Researcher: A binder for this site on ribosomal protein L7Ae from Eubacteriales has to cover aliphatic side chains and exposed backbone while accommodating the charged groups around them.

The target is: MNNDQHPLLGALGLCRKAGKLLHGYDRVQENALRGKVALVLLTSDASERTVSHMKDACDGIVACEQMPLTSADLAMLTPKPAAVFGVTDEHLAQLCAKYL

The starting nanobody is: EVQLVESGGGLVQPGGSLRLSCAASGFTFSNAIMGWFRQAPGQEREFVAWINPDGGRTYYSDSAKGRFTISRDNAKNTVYLQMNSLKPEDTGVYFCAKPQPGRRFKFGEFSWGQGTQVTVSS

This is the structural model for those sequences.
């Protein structure tokens, strides 16, 4: 109920519609290390290992933030459940950041 | 000013090895993540490897895993790339990279050296 109206979900929906949303650990990490991601977002239910490893990989390269949404909250945005997302547009990343 | 100077490139036969070096100055080297990228003619510059400041964690592209090793010597302000089992597709200009200071919610930008040419005979 509350997550259906969370503004971050709307912002991520805009990212997807614009073709500016990556998902999945490996794909997001590789693009982040290439400098092609403006913001990495981790679901609130991402495992401790996933959070630690992604934050380490991103440290000094790109912002990596945990968001107040679970992978289930975001399930409609991806063909499979994902705990790691990458926003590939600087303006859309700033929009998403407003709701963190 | 950040300066990155690559060396160690050259011509090598397939299956051969090269060790690249990057001498760094103009920043506190031991606090910086350091990396290598490469660029083949007509291609975008592509990620090869990153290494964390203390050398404890390394990250590789799929094409580099198992063949290339990034390392660093913080006493010498130098980062290395050991390249083994070289293939013709590894041919390109190899660049040492350092992330620029953080920009909130922006693409990563990097300081680059001038590059060193690696040619695997083809």
């Amino acid at each position: 109920m509350n997550n259906d109206q969370h503004p971050l979900l709307g912002a991520l929906g805009l990212c997807r519609k614009a073709g500016k949303l990556l998902h999945g650990y490996d794909r997001v990490q590789e693009n982040a290390l290439r400098g092609k991601v403006a913001l990495v977002l981790l679901t609130s239910d991402a495992s401790e290992r996933t959070v630690s490893h992604m934050k380490d990989a991103c440290d000094g390269i790109v912002a990596c933030e945990q968001m107040p949404l679970t992978s289930a909250d975001l399930a409609m945005l991806t063909p499979k459940p994902a705990a790691v997302f990458g926003v590939t547009d600087e303006h859309l990343a700033q929009l998403c950041a407003k709701y963190l | 000013e950040v300066q990155l100077v690559e060396s160690g490139g050259g011509l090598v036969q397939p299956g051969g090895s090269l060790r690249l070096s990057c001498a760094a100055s103009g920043f506190t080297f031991s606090n910086a993540i350091m990396g290598w990228f490469r660029q083949a003619p007509g291609q975008e510059r592509e990620f090869v490897a990153w290494i964390n400041p203390d050398g404890g964690r390394t990250y590789y592209s799929d094409s580099a895993k198992g063949r290339f090793t990034i390392s660093r010597d913080n006493a010498k302000n130098t980062v290395y790339l050991q390249m083994n089992s070289l293939k013709p597709e590894d041919t390109g200009v190899y660049f040492c990279a350092k992330p620029q200071p953080g920009r909130r919610f922006k693409f990563g930008e990097f300081s680059w050296g001038q590059g060193t040419q690696v040619t695997v005979s083809s």

Modeller: Every structure here, and every gain, loss or tie, is a computational estimate rather than a measurement. Numbering runs sequentially along each chain, not by an antibody scheme, and swaps are always in the binder. Each design is compared with the incumbent, the best so far.

Researcher: In CDR3, Pro99 rests on target Gly60, Arg103 has no steady partner, and Phe105 covers target Leu39, Ala63, Ala93 and Ala97. Phe107 lies against target Lys36, Val37, Ala38, Thr88 and Glu90, its backbone hydrogen-bonding to that glutamate. With P99L/R103P/F105Y/F107G, would the complex be more or less stable?

Modeller: Far less stable, by prediction. No reliable binding arrangement emerges. Replacing a well-packed ring with flexible glycine may contribute, but the swaps cannot be separated.

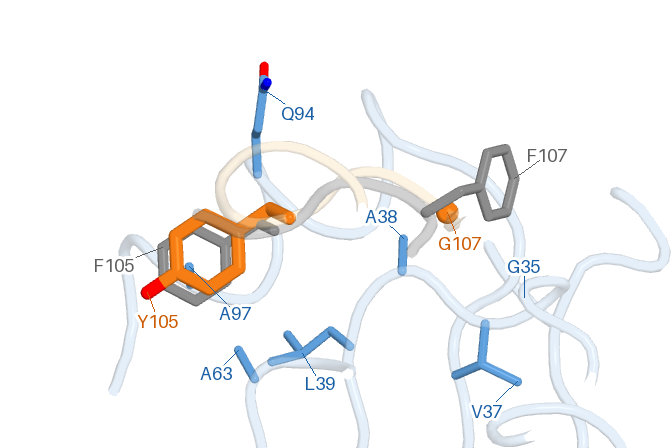
F105Y/F107G near target Val37, Ala38 and Leu39, with old side chains gray, new ones orange and target residues blue. Only one of the repeated predictions is pictured each time, with dashes for its possible hydrogen bonds; the discussion ignores those that don't recur across predictions.

Researcher: F105G/K106R/F107G/G108A removes both rings. Lys106 leans on target Glu90, while Gly108 grazes target Gly35, Val37 and Ile61. What happens to binding?

Modeller: It is predicted to deteriorate. Gly105 only skims the surface, and Gly107 keeps just its backbone bond. Arg106 bonds backbone to backbone with target Ala38, and Ala108 meets target Ile61. Binder Pro101 replaces Pro99 against target Gly60, and binder Arg104 reaches target Ala97 and Leu100. These additions apparently cannot repay the lost aromatic packing.

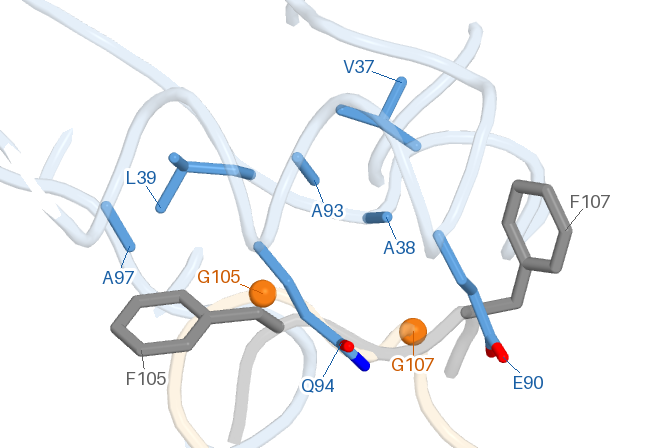
F105G/F107G beside target Val37, Leu39, Glu90 and Ala93.

Researcher: R57S/F105Y/K106R/F107G alters that loop along with CDR2's Arg57, which forms a salt bridge with target Asp56. Does this design bind less or more avidly than the incumbent?

Modeller: Far less avidly, the prediction says, with no dependable placement. Gly107 is common to all three setbacks, making it a suspect, though never an isolated one.

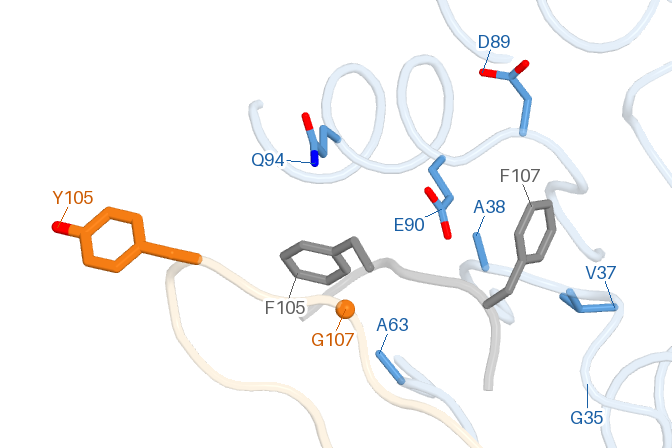
F105Y/F107G laid onto the earlier design's pose, near target Val37, Ala63 and Glu90.

Researcher: In CDR2, Trp50 touches target Leu33 and Ile61 and hydrogen-bonds to the leucine's backbone. Tyr59 touches target Leu33 and Ala57, bonding to the alanine's backbone. Would W50F/Y59R make binding worse or better?

Modeller: Much worse, as modelled, and the new contacts are uncertain. Phenylalanine lacks the indole's hydrogen-bond donor, and arginine brings charge to a nonpolar patch, so either could be responsible.

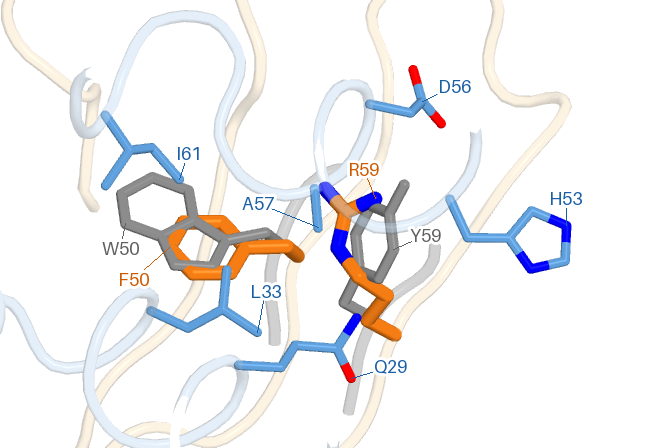
W50F/Y59R with target Leu33, Ala57 and Ile61.

Researcher: N52S/R57H/F105V changes Asn52, which only brushes target Asp56, plus the salt-bridging arginine and the ring over target Leu39. Would the complex be more or less stable?

Modeller: Its computed stability falls steeply, leaving no clear docking position. Valine may be too short to span the leucine and alanines that phenylalanine covers.

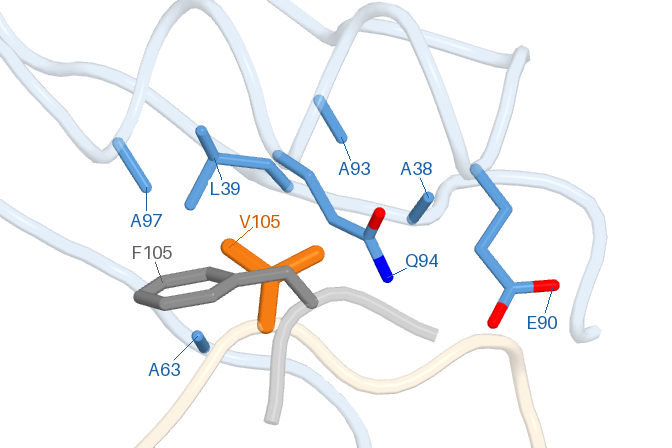
F105V facing target Leu39, Ala63, Ala93 and Ala97.

Researcher: What happens to binding with R57S/R103P/K106R/F107A? It replaces the partner of target Asp56, the unengaged Arg103, and both residues lying on target Glu90.

Modeller: Predicted binding stays about level, so the starting design remains the incumbent. Ser57 and Pro103 make no lasting contact, Arg106 forms a salt bridge with target Glu90, and Ala107 still touches target Lys36 and Val37. Binder Phe105 adds target Gln94, and binder Gly108 gains a backbone bond with target Gly35. These gains may offset the losses; evidently neither Arg57 nor the ring at 107 is indispensable.

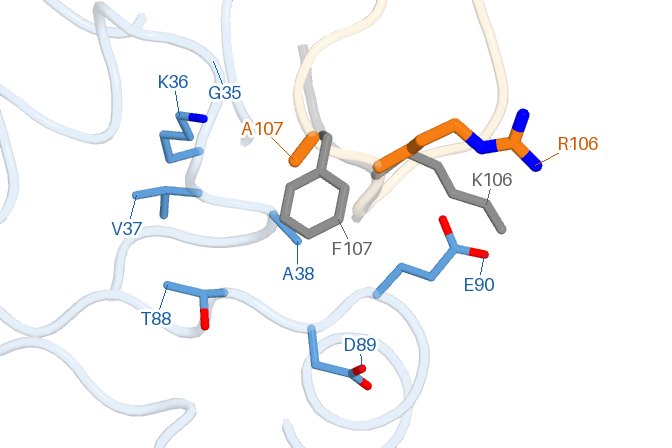
K106R/F107A beside target Lys36, Val37 and Glu90.

Researcher: Lys106 rests on target Glu90, and CDR3's Phe110 on target Arg34 and Gly35. Does K106I/F110Y bind less or more avidly?

Modeller: Much less avidly, by prediction, without a trustworthy geometry. Isoleucine removes a positive charge beside an acid, and tyrosine's hydroxyl might not fit.

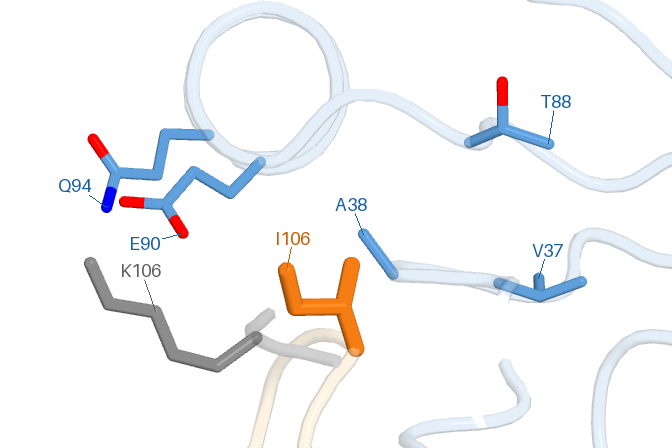
K106I near target Ala38, Glu90 and Gln94.

Researcher: Would N52Y/Y59H/F110I make binding worse or better? It enlarges the residue grazing target Asp56 and replaces the rings on target Leu33 and Arg34.

Modeller: Far worse in the computed result, with no settled interface. Histidine and isoleucine probably cannot reproduce those rings' reach, and Tyr52 could crowd its neighbours.

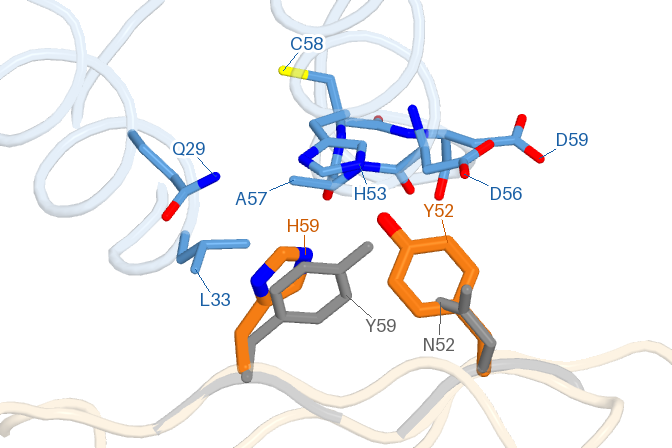
N52Y/Y59H laid onto the earlier design's pose, near target Leu33, Asp56 and Ala57.

Researcher: CDR1's Ile33 sits against target Ile61, and Tyr59 against target Leu33 and Ala57. With I33E/Y59A, is the complex more or less stable?

Modeller: It is expected to be far less stable, and its contacts are unresolved. A carboxylate beside isoleucine is plausibly costly, while alanine gives up both ring and hydroxyl.

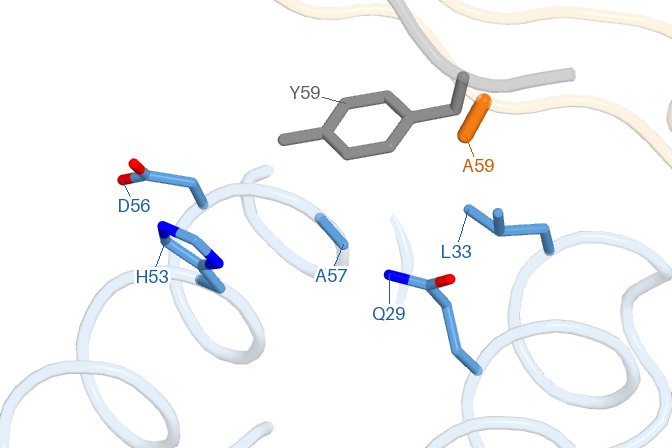
Y59A beside target Leu33, Asp56 and Ala57.

Researcher: I33G/P99N/K106M replaces the residues touching target Ile61, Gly60 and Glu90, respectively. What happens to binding?

Modeller: Modelled binding deteriorates sharply, and the nanobody finds no convincing position. Thinner nonpolar packing and the lost charge are both candidate causes.

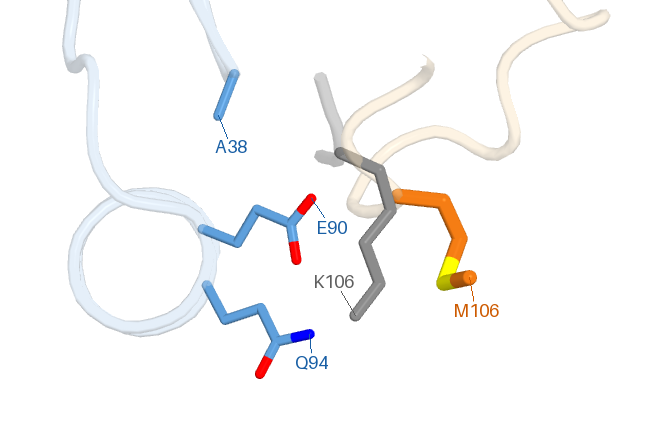
K106M with target Ala38, Glu90 and Gln94.

Researcher: N52D/Y59K/F110Y changes the asparagine near target Asp56 and the rings on target Ala57 and Gly35. Less avid binding, or more?

Modeller: Far less avid, as predicted, with no reliable contacts to inspect. Binder Asp52 could repel target Asp56, and lysine offers no flat face to replace tyrosine's.

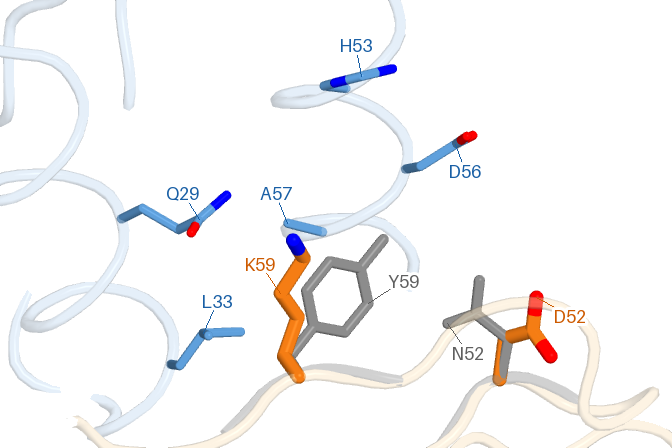
N52D/Y59K laid onto the earlier design's pose, beside target Leu33, Asp56 and Ala57.

Researcher: N52D/Y59F/F105V alters that asparagine again, the tyrosine bonded to target Ala57, and the ring over target Leu39. Worse or better?

Modeller: Predicted binding is much worse, and the arrangement is uncertain. Phe59 lacks the hydroxyl, but both accompanying swaps appear in earlier setbacks, so the hydroxyl's worth remains unproven.

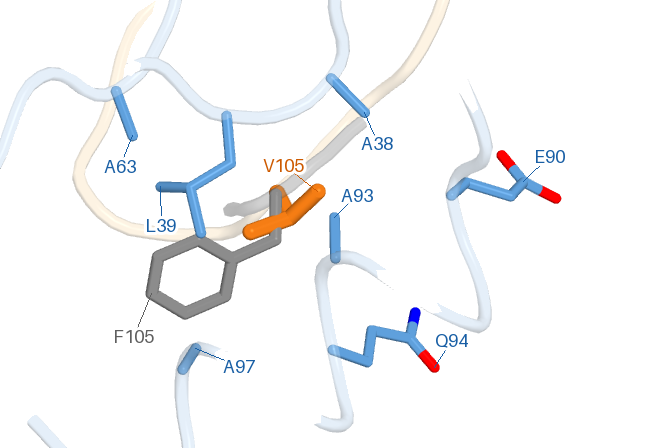
F105V near target Leu39, Ala63 and Ala97.

Researcher: Trp50 bonds to target Leu33, and Phe110 covers target Arg34 and Gly35. Would W50F/F110Q leave the complex more or less stable?

Modeller: Far less stable, computationally, with no well-defined fit. Both swaps probably loosen the hold on the same short stretch of target.

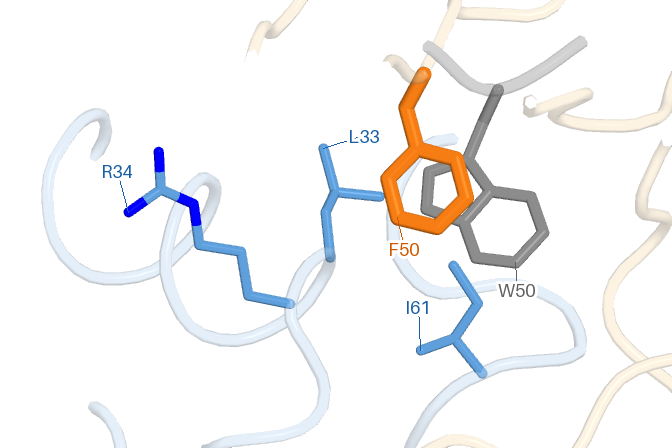
W50F against target Leu33, Arg34 and Ile61.

Researcher: Phe107 lies between target Lys36 and Glu90, while Gly108 scarcely reaches target Ile61. What happens to binding with F107R/G108A?

Modeller: It is predicted to improve, and this becomes the incumbent. Arg107 keeps most of the ring's contacts and hydrogen-bonds to the backbone of target Thr88, while Ala108 settles against target Ile61. Binder Ile33 takes over target Gly60 from binder Pro99, and binder Tyr59 adds a bond to the backbone of target Asp56. Arginine's long stem may substitute for the ring while alanine fills a small gap, but neither earns sole credit.

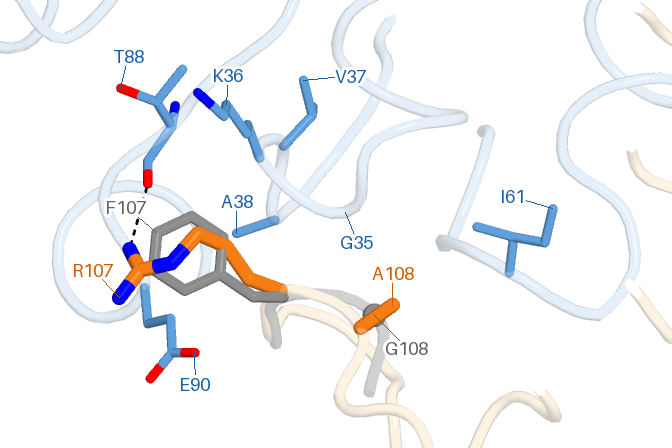
F107R/G108A among target Lys36, Ile61, Thr88 and Glu90.

Researcher: On that background, R57N/K106W replaces the positive residues touching target Asp56 and Glu90. Does it bind less or more avidly?

Modeller: Much less avidly, according to the prediction, and without a credible placement. Since an earlier design tolerates losing Arg57, bulky, uncharged Trp106 is the likelier cause.

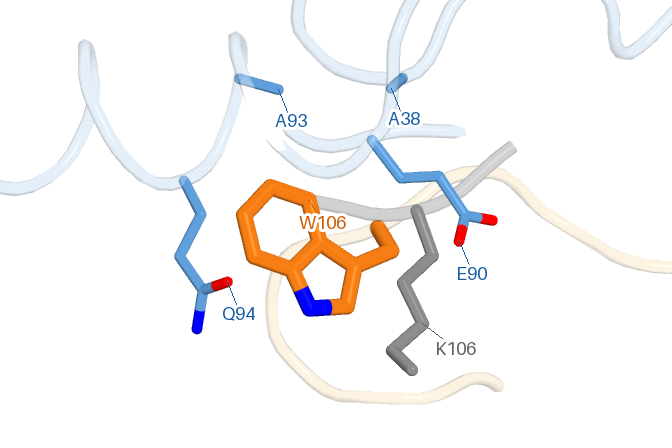
K106W near target Glu90, Ala93 and Gln94.

Researcher: Binder Gly56 and Arg103 have no steady target partners, and Lys106 touches target Glu90. Would G56S/R103P/K106R make binding worse or better?

Modeller: Better, as modelled, and all three swaps carry forward. Ser56 and Pro103 remain unengaged, and Arg106 still rests on target Glu90, so the contacts do not explain the gain. Proline might stiffen the loop.

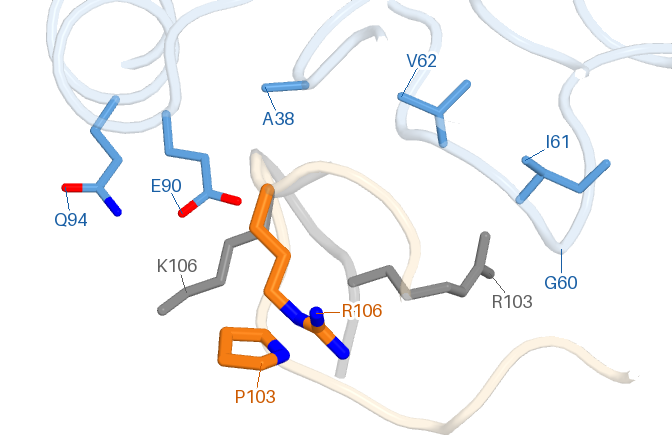
R103P/K106R with target Ala38, Ile61 and Glu90.

Researcher: Binder Asn31 has no steady contact, and Pro99 now only grazes target Gly60. Phe105 covers the target's leucine and alanine patch, and Arg107 bonds to target Thr88. With N31D/P99V/F105Y/R107F, is the complex more or less stable?

Modeller: More stable by prediction, making this the incumbent. Tyr105 keeps the packing and hydrogen-bonds to target Glu65. Phe107 recovers its original contacts, and Ala108 sits snugly on target Ile61. Asp31 is unengaged, and Val99 only brushes target Gly60 and Ile61. The new hydrogen bond plausibly helps, which suggests the earlier Tyr105 designs suffer from their other residues, perhaps Gly107.

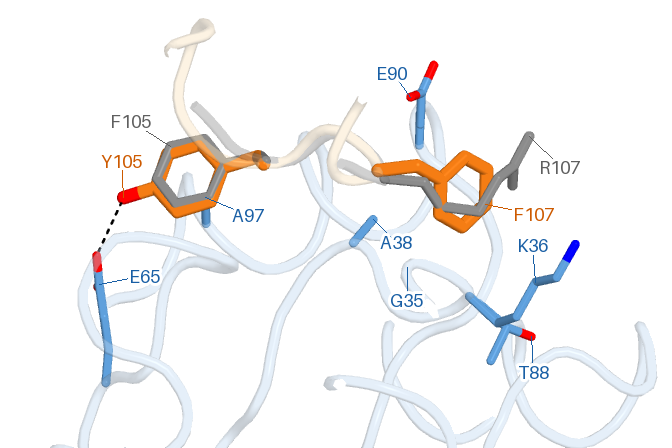
F105Y/R107F beside target Lys36, Glu65, Glu90 and Ala97.

Researcher: I33V/R57H/Y105W/F110L changes the isoleucine on target Gly60 and Ile61, the arginine on target Asp56, the tyrosine bonded to target Glu65, and the ring on target Arg34. What happens to binding?

Modeller: Computed binding deteriorates greatly, with no dependable interface, so the incumbent stands. Tryptophan may be too large, while valine and leucine could leave gaps.

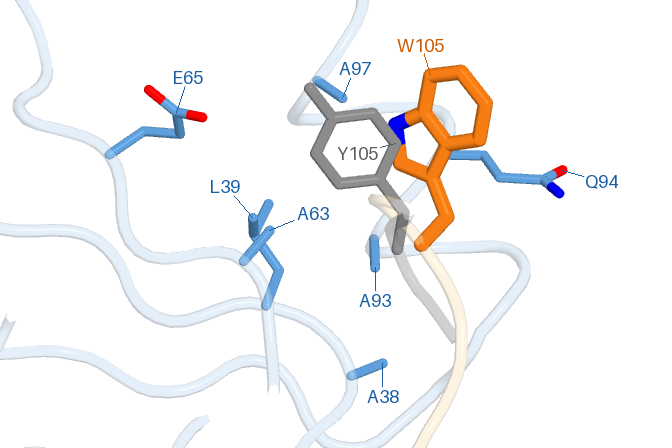
Y105W facing target Leu39, Ala63, Glu65 and Ala97.

Researcher: Which design is best overall?

Modeller: The one carrying N31D/G56S/P99V/R103P/F105Y/K106R/G108A, predicted to bind far better than the start. Its sequence is: EVQLVESGGGLVQPGGSLRLSCAASGFTFSDAIMGWFRQAPGQEREFVAWINPDGSRTYYSDSAKGRFTISRDNAKNTVYLQMNSLKPEDTGVYFCAKVQPGPRYRFAEFSWGQGTQVTVSS

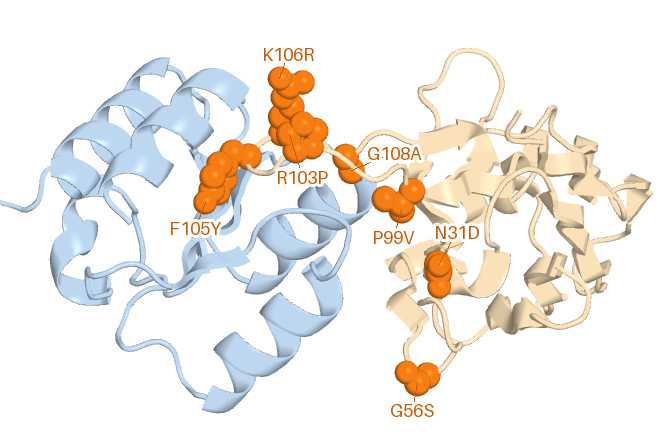
The final complex, with the target pale blue, the binder pale orange and side chains that differ from the start as orange spheres.

Researcher: What does this target want from a binder?

Modeller: The predictions favor aromatic rings on its nonpolar patches, with hydrogen bonds at their edges. Binder Phe47, Trp50, Tyr59 and Phe110 surround target Leu33, Arg34 and Gly35, with the tryptophan and tyrosine also bonding to target backbone. Binder Ile33 and Ala108 supply aliphatic packing against target Ile61.

In CDR3, they favor Tyr105 across target Leu39 and the nearby alanines, reaching target Glu65, which also forms a salt bridge with binder Arg104. Binder position 106 suits a positive side chain beside target Glu90. Position 107 suits phenylalanine or arginine, with alanine tolerated in one combination.

They argue against glycine at binder position 107, glycine, valine or tryptophan at 105, uncharged residues at 106, and the replacements tried for Ile33, Trp50, Tyr59 and Phe110. Every swap comes with others, so each of these preferences remains an inference.